Mutants of a minibinder against ribosomal RNA large subunit methyltransferase H

The target is ribosomal RNA large subunit methyltransferase H from Helicobacter acinonychis.

Target sequence: MRCVVYSIAKSSPLELVKIYQKQCKQFGCELELVDLFPKNIANAQKISKELAQKSYSLAFEPYLNPKAINIALHPKAERGDSFAFSKMLENYLNINFFIAGAYGFEEKFLKDCQAWSLSEMTFSHEVAKIVLCEQIYRALSIIFRHPYHK

Starting binder sequence: HHHHLSKEQQAKALLGYIRLLREMVREMKKKGSSNDEIYAVLEDMAEAKDELEELLEEMKEDGGYSEDFIEELEEELEELSYDQ

Modelled complex:
Amino acid sequence: MRCVVYSIAKSSPLELVKIYQKQCKQFGCELELVDLFPKNIANAQKISKELAQKSYSLAFEPYLNPKAINIALHPKAERGDSFAFSKMLENYLNINFFIAGAYGFEEKFLKDCQAWSLSEMTFSHEVAKIVLCEQIYRALSIIFRHPYHK
Amino acid sequence: HHHHLSKEQQAKALLGYIRLLREMVREMKKKGSSNDEIYAVLEDMAEAKDELEELLEEMKEDGGYSEDFIEELEEELEELSYDQ
């Protein structure tokens, strides 16, 4: 199993990411965080929401995989508990997450993804990545534990 | 690695980027951005066009890529260069 988190960012919080990478690897999952910072993003964001969103889509589109589940983290999308999240992931060998910049996703890009919400509350990009990593780890714990009655 | 894209994927990404920069210039002109700001984006666009041309030549030399795909991208790149 391979899980990649693509985000519009210059960096990730490496120390906490390494902890989650080690924890996920114990379940046979390679967790990777990929920071994408498209050229001219500041200019696009200064000009319009639409150009900002297109700039994010350009960075992400090469990584869309039709044989993977491609999940866009969208605050207005469907939410669920760790069990619901685990059900979404459990049948895929390749899992991609996308975290847009401040202006959110282009609607066209969302149509190529499964949408999911981590919370109604707003997180910074760095905090959102950590919350996502924790939720991935919890989902793997559910997937690789056999559900038994006593 | 996350940036291990195929040359075909890189070429498509570069073409999309050139289109984005063209749209940015159009919007900057409508909003009255300074000539210096517009020129900076035009320089970035020229660099991206040069990079795509080099990549397409590499793909021709390497072989194993569709000639129709390369020709299509060359035609689209020419169209973008005609639009001033």
């Amino acid at each position: 199993m391979r899980c990649v988190v693509y985000s519009i960012a210059k960096s990730s919080p490496l120390e906490l990411v390494k902890i989650y990478q080690k924890q996920c690897k114990q379940f046979g999952c390679e967790l990777e965080l990929v920071d994408l910072f498209p050229k001219n993003i500041a200019n696009a964001q200064k000009i319009s929401k639409e150009l900002a969103q297109k700039s994010y889509s350009l960075a992400f589109e090469p990584y869309l995989n039709p044989k993977a589940i491609n999940i866009a983290l969208h605050p207005k999308a469907e939410r669920g508990d760790s069990f619901a999240f685990s059900k979404m992931l459990e049948n895929y060998l390749n899992i991609n997450f996308f975290i847009a910049g401040a202006y959110g996703f282009e609607e066209k890009f969302l149509k190529d993804c499964q949408a999911w919400s981590l919370s109604e509350m707003t997180f910074s990009h760095e905090v959102a990545k950590i919350v996502l990593c924790e939720q991935i780890y919890r989902a793997l714990s559910i997937i690789f534990r056999h559900p038994y009655h006593k | 690695h996350h940036h291990h894209l195929s040359k075909e994927q890189q070429a498509k990404a570069l073409l999309g980027y050139i289109r984005l920069l063209r749209e940015m210039v159009r919007e900057m002109k409508k909003k009255g951005s300074s000539n210096d700001e517009i020129y900076a984006v035009l320089e970035d666009m020229a660099e991206a066009k040069d990079e795509l041309e080099e990549l397409l030549e590499e793909m021709k030399e390497d072989g194993g890529y569709s000639e129709d795909f390369i020709e299509e991208l060359e035609e689209e790149l020419e169209e973008l260069s005609y639009d001033q």

All structures and binding effects described here are computational predictions, not measurements.

1. The mutant Q9->R, L20->Y, E27->D is predicted to bind far worse than the starting design, which remains the running best. Originally, Q9 hydrogen-bonds to the backbone of target P62, L20 lies against target S55 and L58, and E27 against target I47 and L51. The mutant cannot be placed reliably on the target, so its contacts cannot show which of these first-helix mutations is responsible.

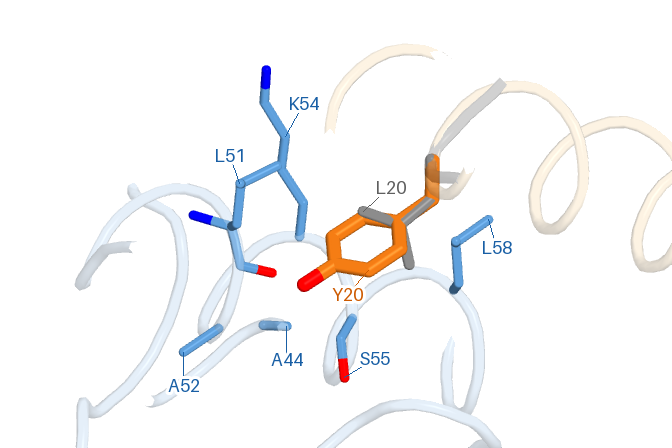
L20->Y near target L51, K54, S55 and L58, with the mutant laid onto the earlier pose, the old side chain in gray, the new one in orange and target residues in blue. Only one of the repeated predictions is pictured each time, with dashes for its possible hydrogen bonds; a bond that most other predictions lack is treated as absent in the text.

2. With H2->W, Q9->K and K31->Q, the design is expected to be a stronger binder and becomes the running best. H2 rested on target V34 and Q9 bonded to the backbone of target P62, whereas W2 and K9 only graze P62. Q31 preserves the hydrogen bond from K31 to the backbone of target I47. Binder E47 loses its salt bridge with target K39. These contacts do not explain the gain.

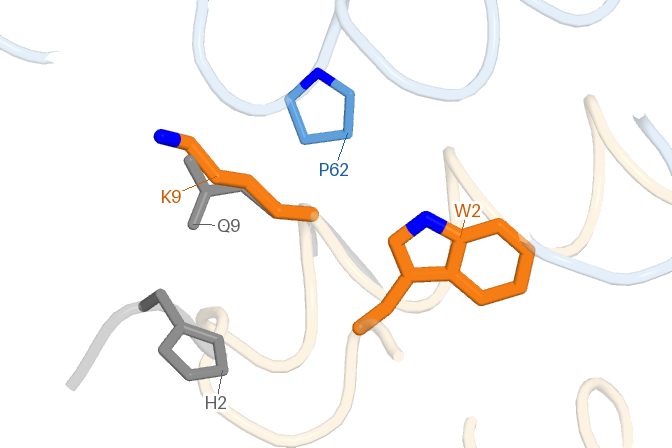
H2->W and Q9->K near target P62, with the old binder laid onto the new pose.

3. Combining H4->W, E23->K and D44->A gives a mutant predicted to bind much worse, and it is dropped. In the running best, H4 touches and hydrogen-bonds to target Y63, E23 forms a salt bridge with target K54, and D44 has no lasting partner on the target. No dependable pose emerges for the mutant. Repulsion between the new K23 and target K54 is a plausible, though unisolated, cause.

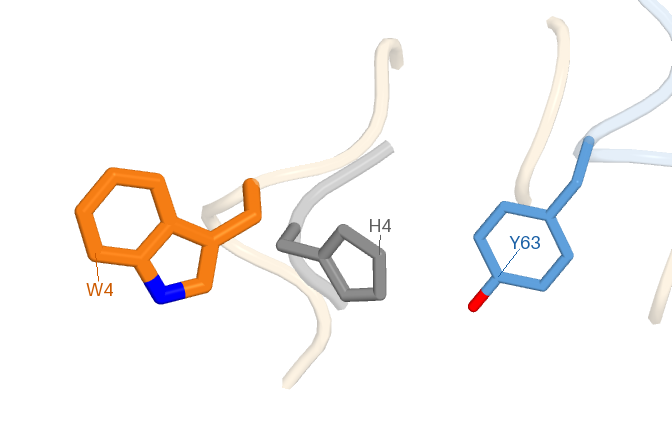
H4->W near target Y63, with the mutant laid onto the earlier pose.

4. L21->Y alone is expected to make a much stronger binder and is carried forward. L21, in the first helix, had no persistent target contact in the running best, while Y21 rests against target N40. The salt bridge between binder E47 and target K39 also returns. The longer aromatic side chain probably bridges a gap to this polar patch that leucine spans poorly.

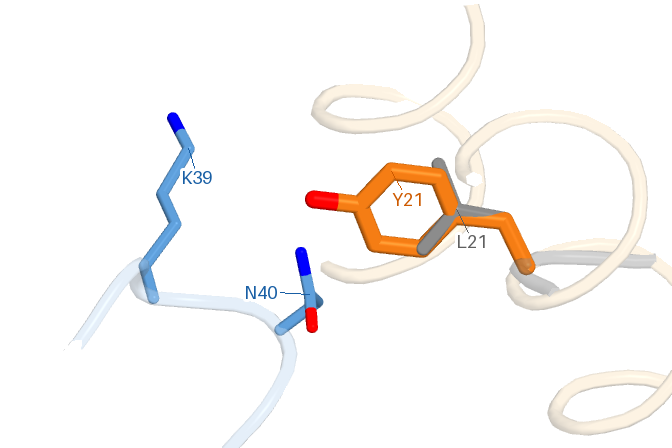
L21->Y beside target K39 and N40.

5. The mutant Y17->E, D44->N, E72->S is predicted to bind about as well as the running best and is not kept. Position 17 trades contact with target L58 for a hydrogen bond to target N40. Position 44, in the second helix, trades a salt bridge with target K39 for a hydrogen bond to target N43. Position 72 stays off the interface. Binder Y21, M24 and V41 gain contacts around target N40 and N43 while binder H1 lets go, so gains and losses may cancel.

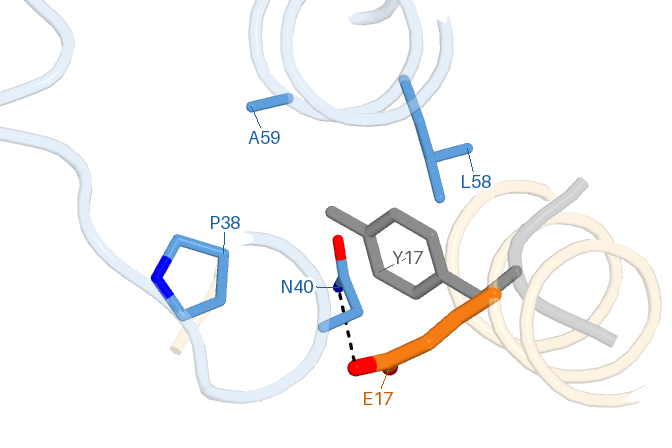
Y17->E among target P38, N40, L58 and A59.

6. H1->V, G16->K and S33->R together are predicted to improve binding, and this mutant becomes the running best. G16 scarcely reached target L58, but K16 lies along it and forms a salt bridge with target E61. Unlike S33, R33 reaches from its loop to hydrogen-bond to the backbone of target K46. V1 gives up the contacts of H1 with target E32, V34 and Y63, though binder H3 now bonds to E32. Binder Y21 gains a bond to the backbone of target N40, and binder D44 loses its salt bridge. The long basic side chains plausibly extend the interface, but neither can be credited separately.

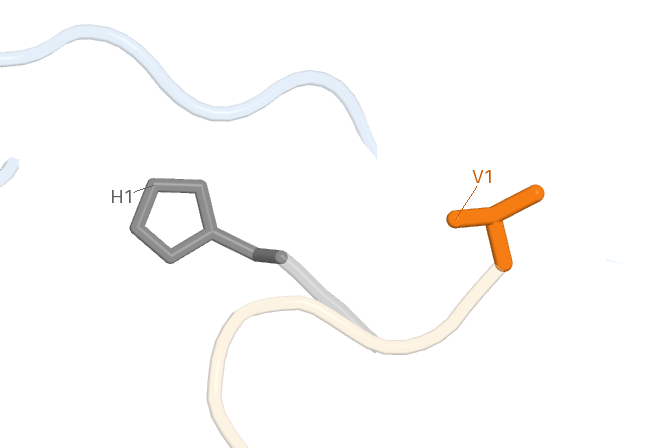
H1->V, with the old binder laid onto the new pose and no target residue close enough to draw.

7. A weaker binder is expected from A13->L, D44->N and E78->A, which are discarded. A13 only brushed target P62, whereas L13 presses against target E61 and P62. The hydrogen bond at position 44 moves from target N43 to K39, and position 78 remains out of contact. Binder H3, L5 and K9 lose their respective links to target E32, Y63 and P62. Added bulk at position 13 may displace the binder's N-terminal segment.

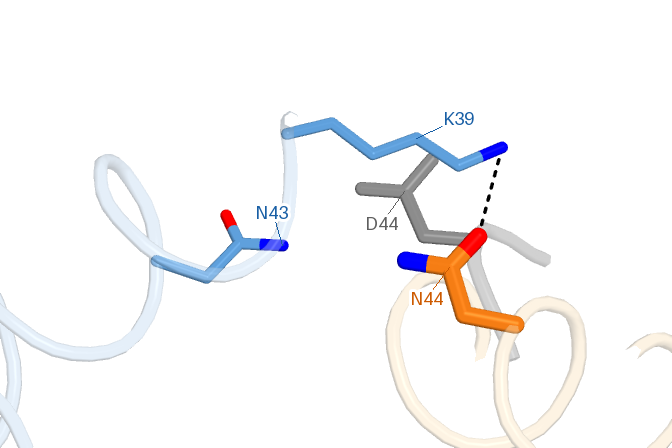
D44->N beside target K39 and N43.

8. The L20->N mutant is predicted to bind worse and is not retained. L20 sits among target N40, S55 and L58. N20 still touches L58 and hydrogen-bonds to N40, but no longer meets S55. The new bond apparently does not repay the loss of leucine's nonpolar surface.

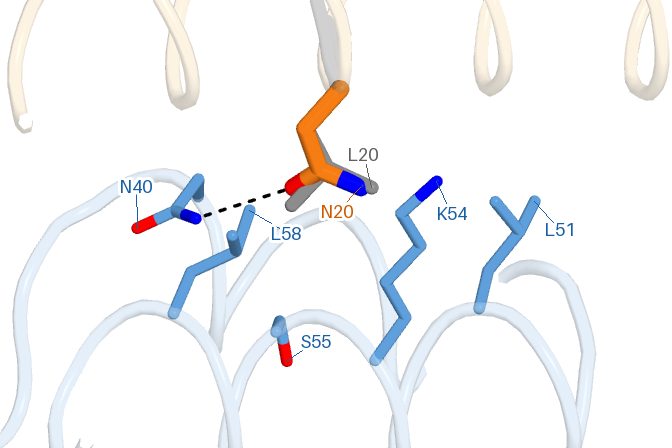
L20->N among target N40, L51, K54, S55 and L58.

9. With M24->Q, E27->I and E47->L, the design is expected to be a far weaker binder, so the running best stands. M24 nestles among target N40, N43, A44 and I47. Q24 hydrogen-bonds to N40 but loses N43. I27 touches target I47 and L51 just as E27 did, while L47 cannot maintain the salt bridge with target K39. Binder E23 also loses its pairing with target K54, although binder D44 picks up K39. The lost charge pairs and a polar amide in methionine's place could each contribute.

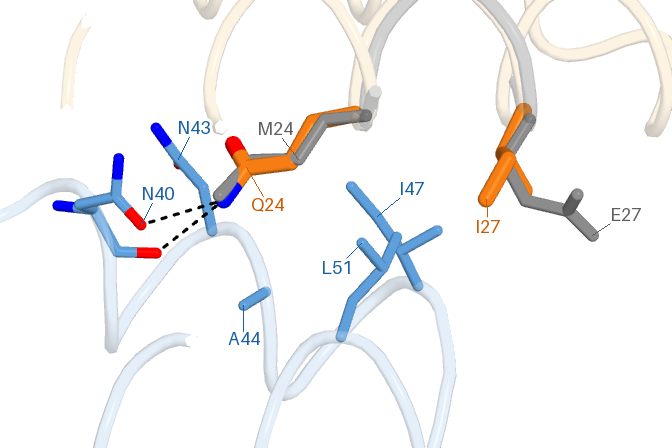
M24->Q and E27->I against target N40, N43, A44, I47 and L51.

10. The mutant K16->R, Y17->F, R33->L is predicted to bind much worse and is set aside. R16 retains the salt bridge with target E61 but lies less closely against that residue. F17 keeps the contacts of Y17 with target N40 and L58 but loses target P38. L33 has no side-chain donor to replace arginine's bond to the backbone of target K46. Hydrogen bonds from binder H3, K9 and Y21 vanish too, suggesting a broadly loosened interface.

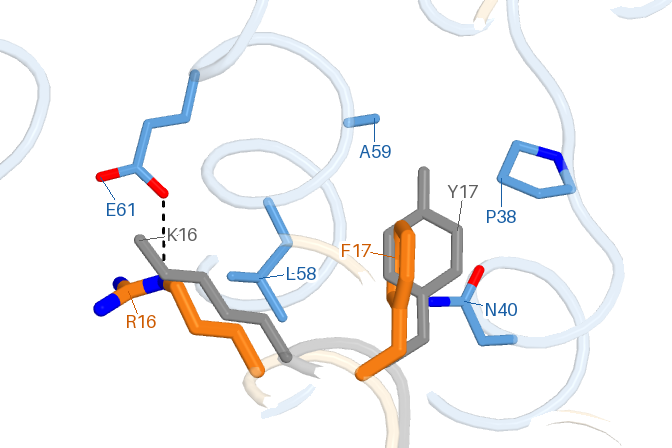
Y17->F and K16->R near target P38, N40, L58, A59 and E61.

11. D44->N by itself leaves predicted binding essentially unchanged and is not adopted. Like D44, N44 hydrogen-bonds to target N43, and it also touches target K39. The charge here therefore seems dispensable, which points to A13->L or E78->A as the source of the decline in mutant 7.

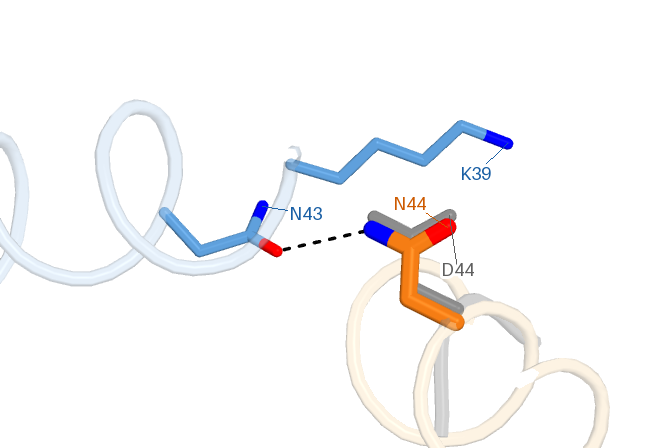
D44->N next to target K39 and N43.

12. The R22->K mutant is expected to bind much like the running best, which stays in place. Neither side chain engages the target consistently, and the exchange preserves the positive charge.

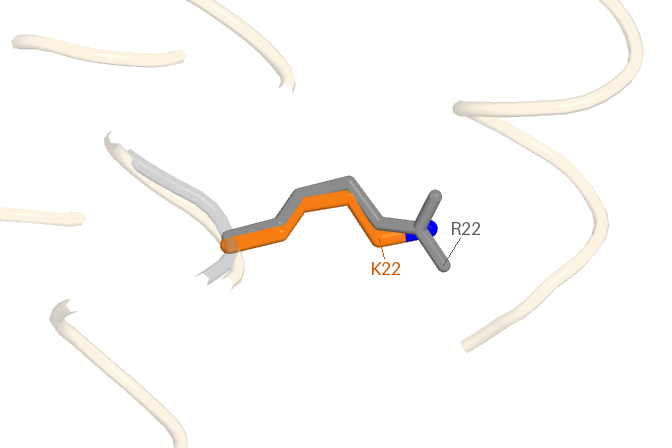
R22->K, with no target residue close enough to draw.

13. E23->N is predicted to give a far weaker binder and is rejected. The salt bridge from E23 to target K54 disappears, and the shorter, neutral N23 only skims target L51. Binder H3, L5 and K9 also lose contacts, despite some gains elsewhere. Together with mutant 3, this suggests that an acidic residue facing target K54 helps hold the first helix in position.

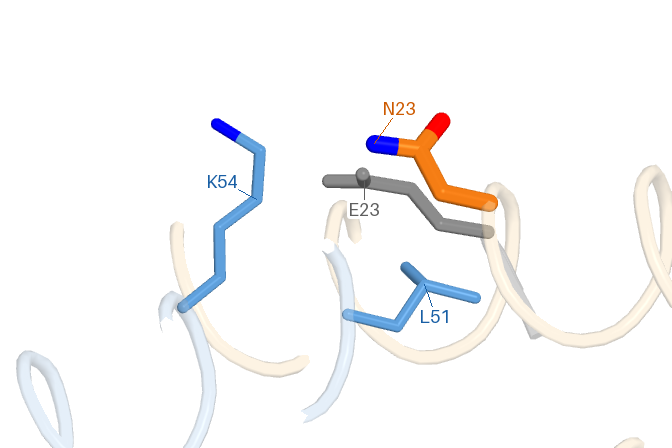
E23->N near target L51 and K54.

14. For H3->M, no appreciable change in binding is predicted, and H3 is retained. M3 keeps the contact with target V34 and the backbone-mediated bond to target Y63, but loses the close fit against Y63 and the hydrogen bond to target E32. Binder H4 takes over the bond to E32, which may explain the tolerance.

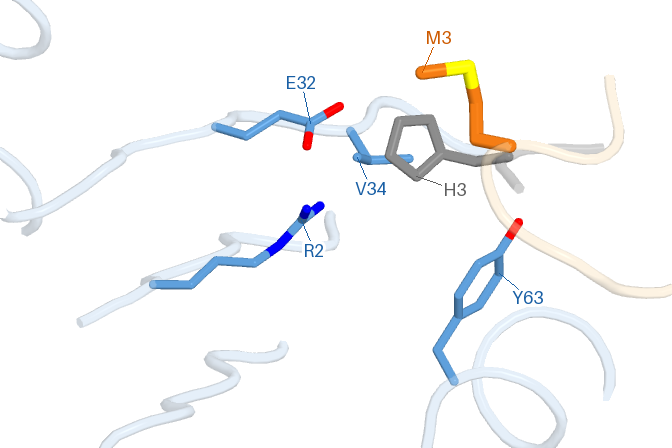
H3->M near target R2, E32, V34 and Y63.

15. The mutant A13->Y, L20->F, E47->W is expected to be a much weaker binder and is not carried forward. Y13 reaches target E61 and P62, and F20 adds target A44, L51 and K54 to leucine's neighbors. W47 abandons the salt bridge with target K39, which binder D44 takes up. Binder L5 detaches from target P62 and Y63, and binder H3 from target E32. As in mutants 1 and 7, larger residues at position 20 or 13 may crowd the interface, although none is tested alone.

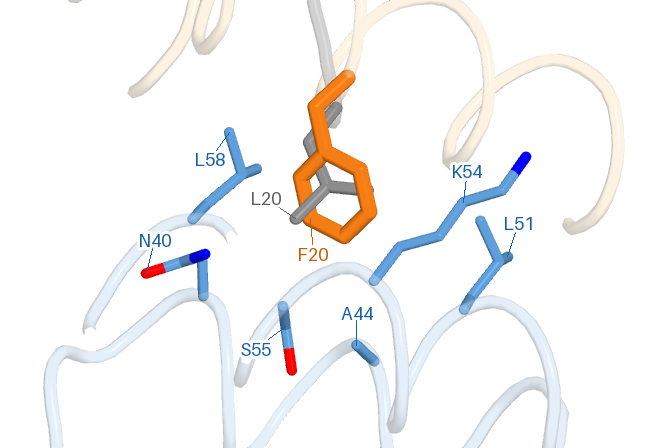
L20->F among target N40, A44, L51, K54, S55 and L58.

16. With L5->M, the design is predicted to bind far worse, and the running best is unchanged. L5, in the N-terminal loop, rests on target P62 and Y63, whereas M5 reaches only P62. Binder H3, K9 and Y17 lose their respective contacts with target E32, P62 and P38. Branched leucine probably seats this loop better than flexible methionine does.

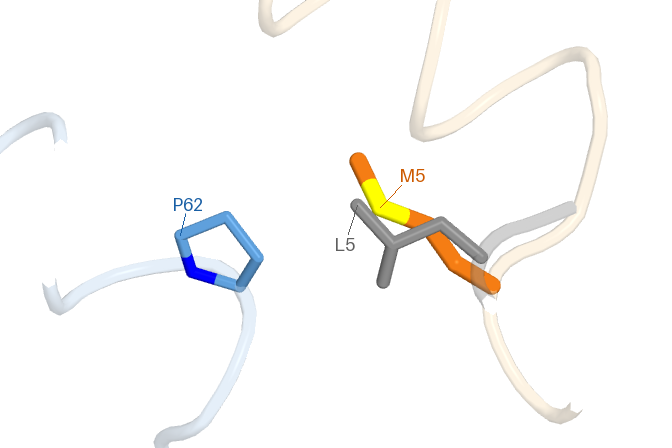
L5->M near target P62, with the old binder laid onto the new pose.

17. A much weaker binder is expected from K16->R alone, so K16 stays. R16 reproduces lysine's contact with target L58 and its salt bridge with target E61, so the local contacts do not explain the drop. Farther away, binder H3, L5 and K9 lose contacts, perhaps because the bulkier guanidinium group shifts the pose. This mutation could account for much of the decline in mutant 10.

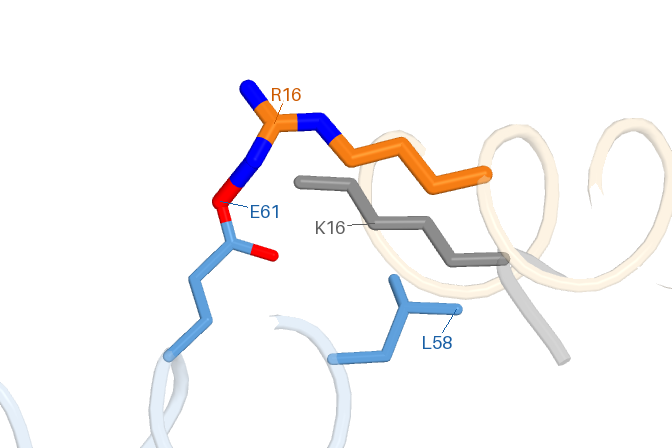
K16->R beside target L58 and E61.

18. The mutant K16->E, E27->K, R33->E is predicted to bind worse and is not kept. E16 still touches target L58 but turns the salt bridge with target E61 into a meeting of like charges. K27 keeps target L51 and loses target I47. E33 cannot donate arginine's hydrogen bond to the backbone of target K46. Any of these charge reversals may contribute.

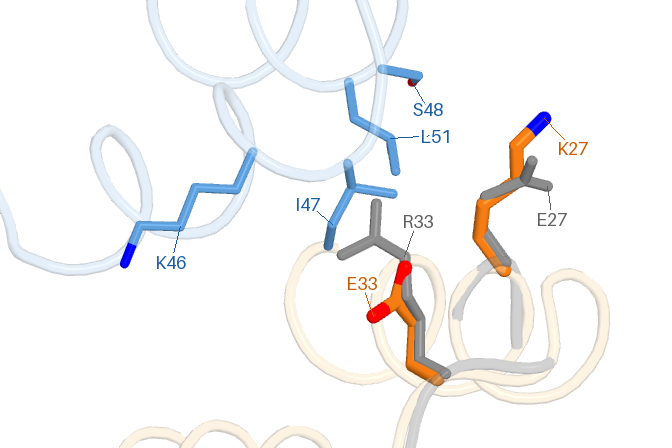
E27->K and R33->E near target K46, I47, S48 and L51.

The best design overall is mutant 6, which carries H1->V, H2->W, Q9->K, G16->K, L21->Y, K31->Q and S33->R. Its interface is modelled with confidence, and it is predicted to bind far better than the starting design.

Final binder sequence: VWHHLSKEKQAKALLKYIRLYREMVREMKKQGRSNDEIYAVLEDMAEAKDELEELLEEMKEDGGYSEDFIEELEEELEELSYDQ

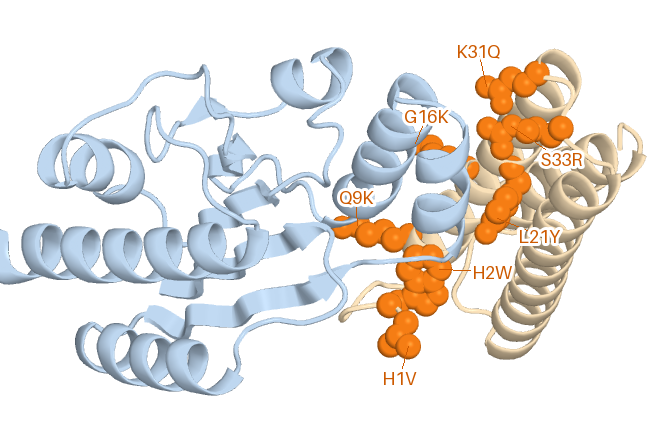
The final complex, with the target in pale blue, the binder in pale orange and side chains that differ from the start as orange spheres.

Against this target, the predictions favor an interface carried by the binder's first helix and N-terminal loop. Single mutations give the clearest support: tyrosine at position 21 against target N40, an acidic residue at 23 facing target K54, leucine at 20 against target S55 and L58, leucine at 5 on target P62 and Y63, and lysine rather than arginine at 16 beside target E61. Combined mutants suggest, less firmly, keeping methionine at 24 near target A44 and I47, a hydrogen-bond donor at 33 for the backbone of target K46, glutamate at 47 near target K39, and a small residue at 13. Binder positions 3, 22 and 44 tolerate the single substitutions tried.

The predictions disfavor removing or reversing the charges that face target K54 and E61, placing a polar amide at position 20, and probably adding bulk at 13 or 20. Extra contacts do not guarantee better predicted binding, and even conservative exchanges at positions 5 and 16 appear costly.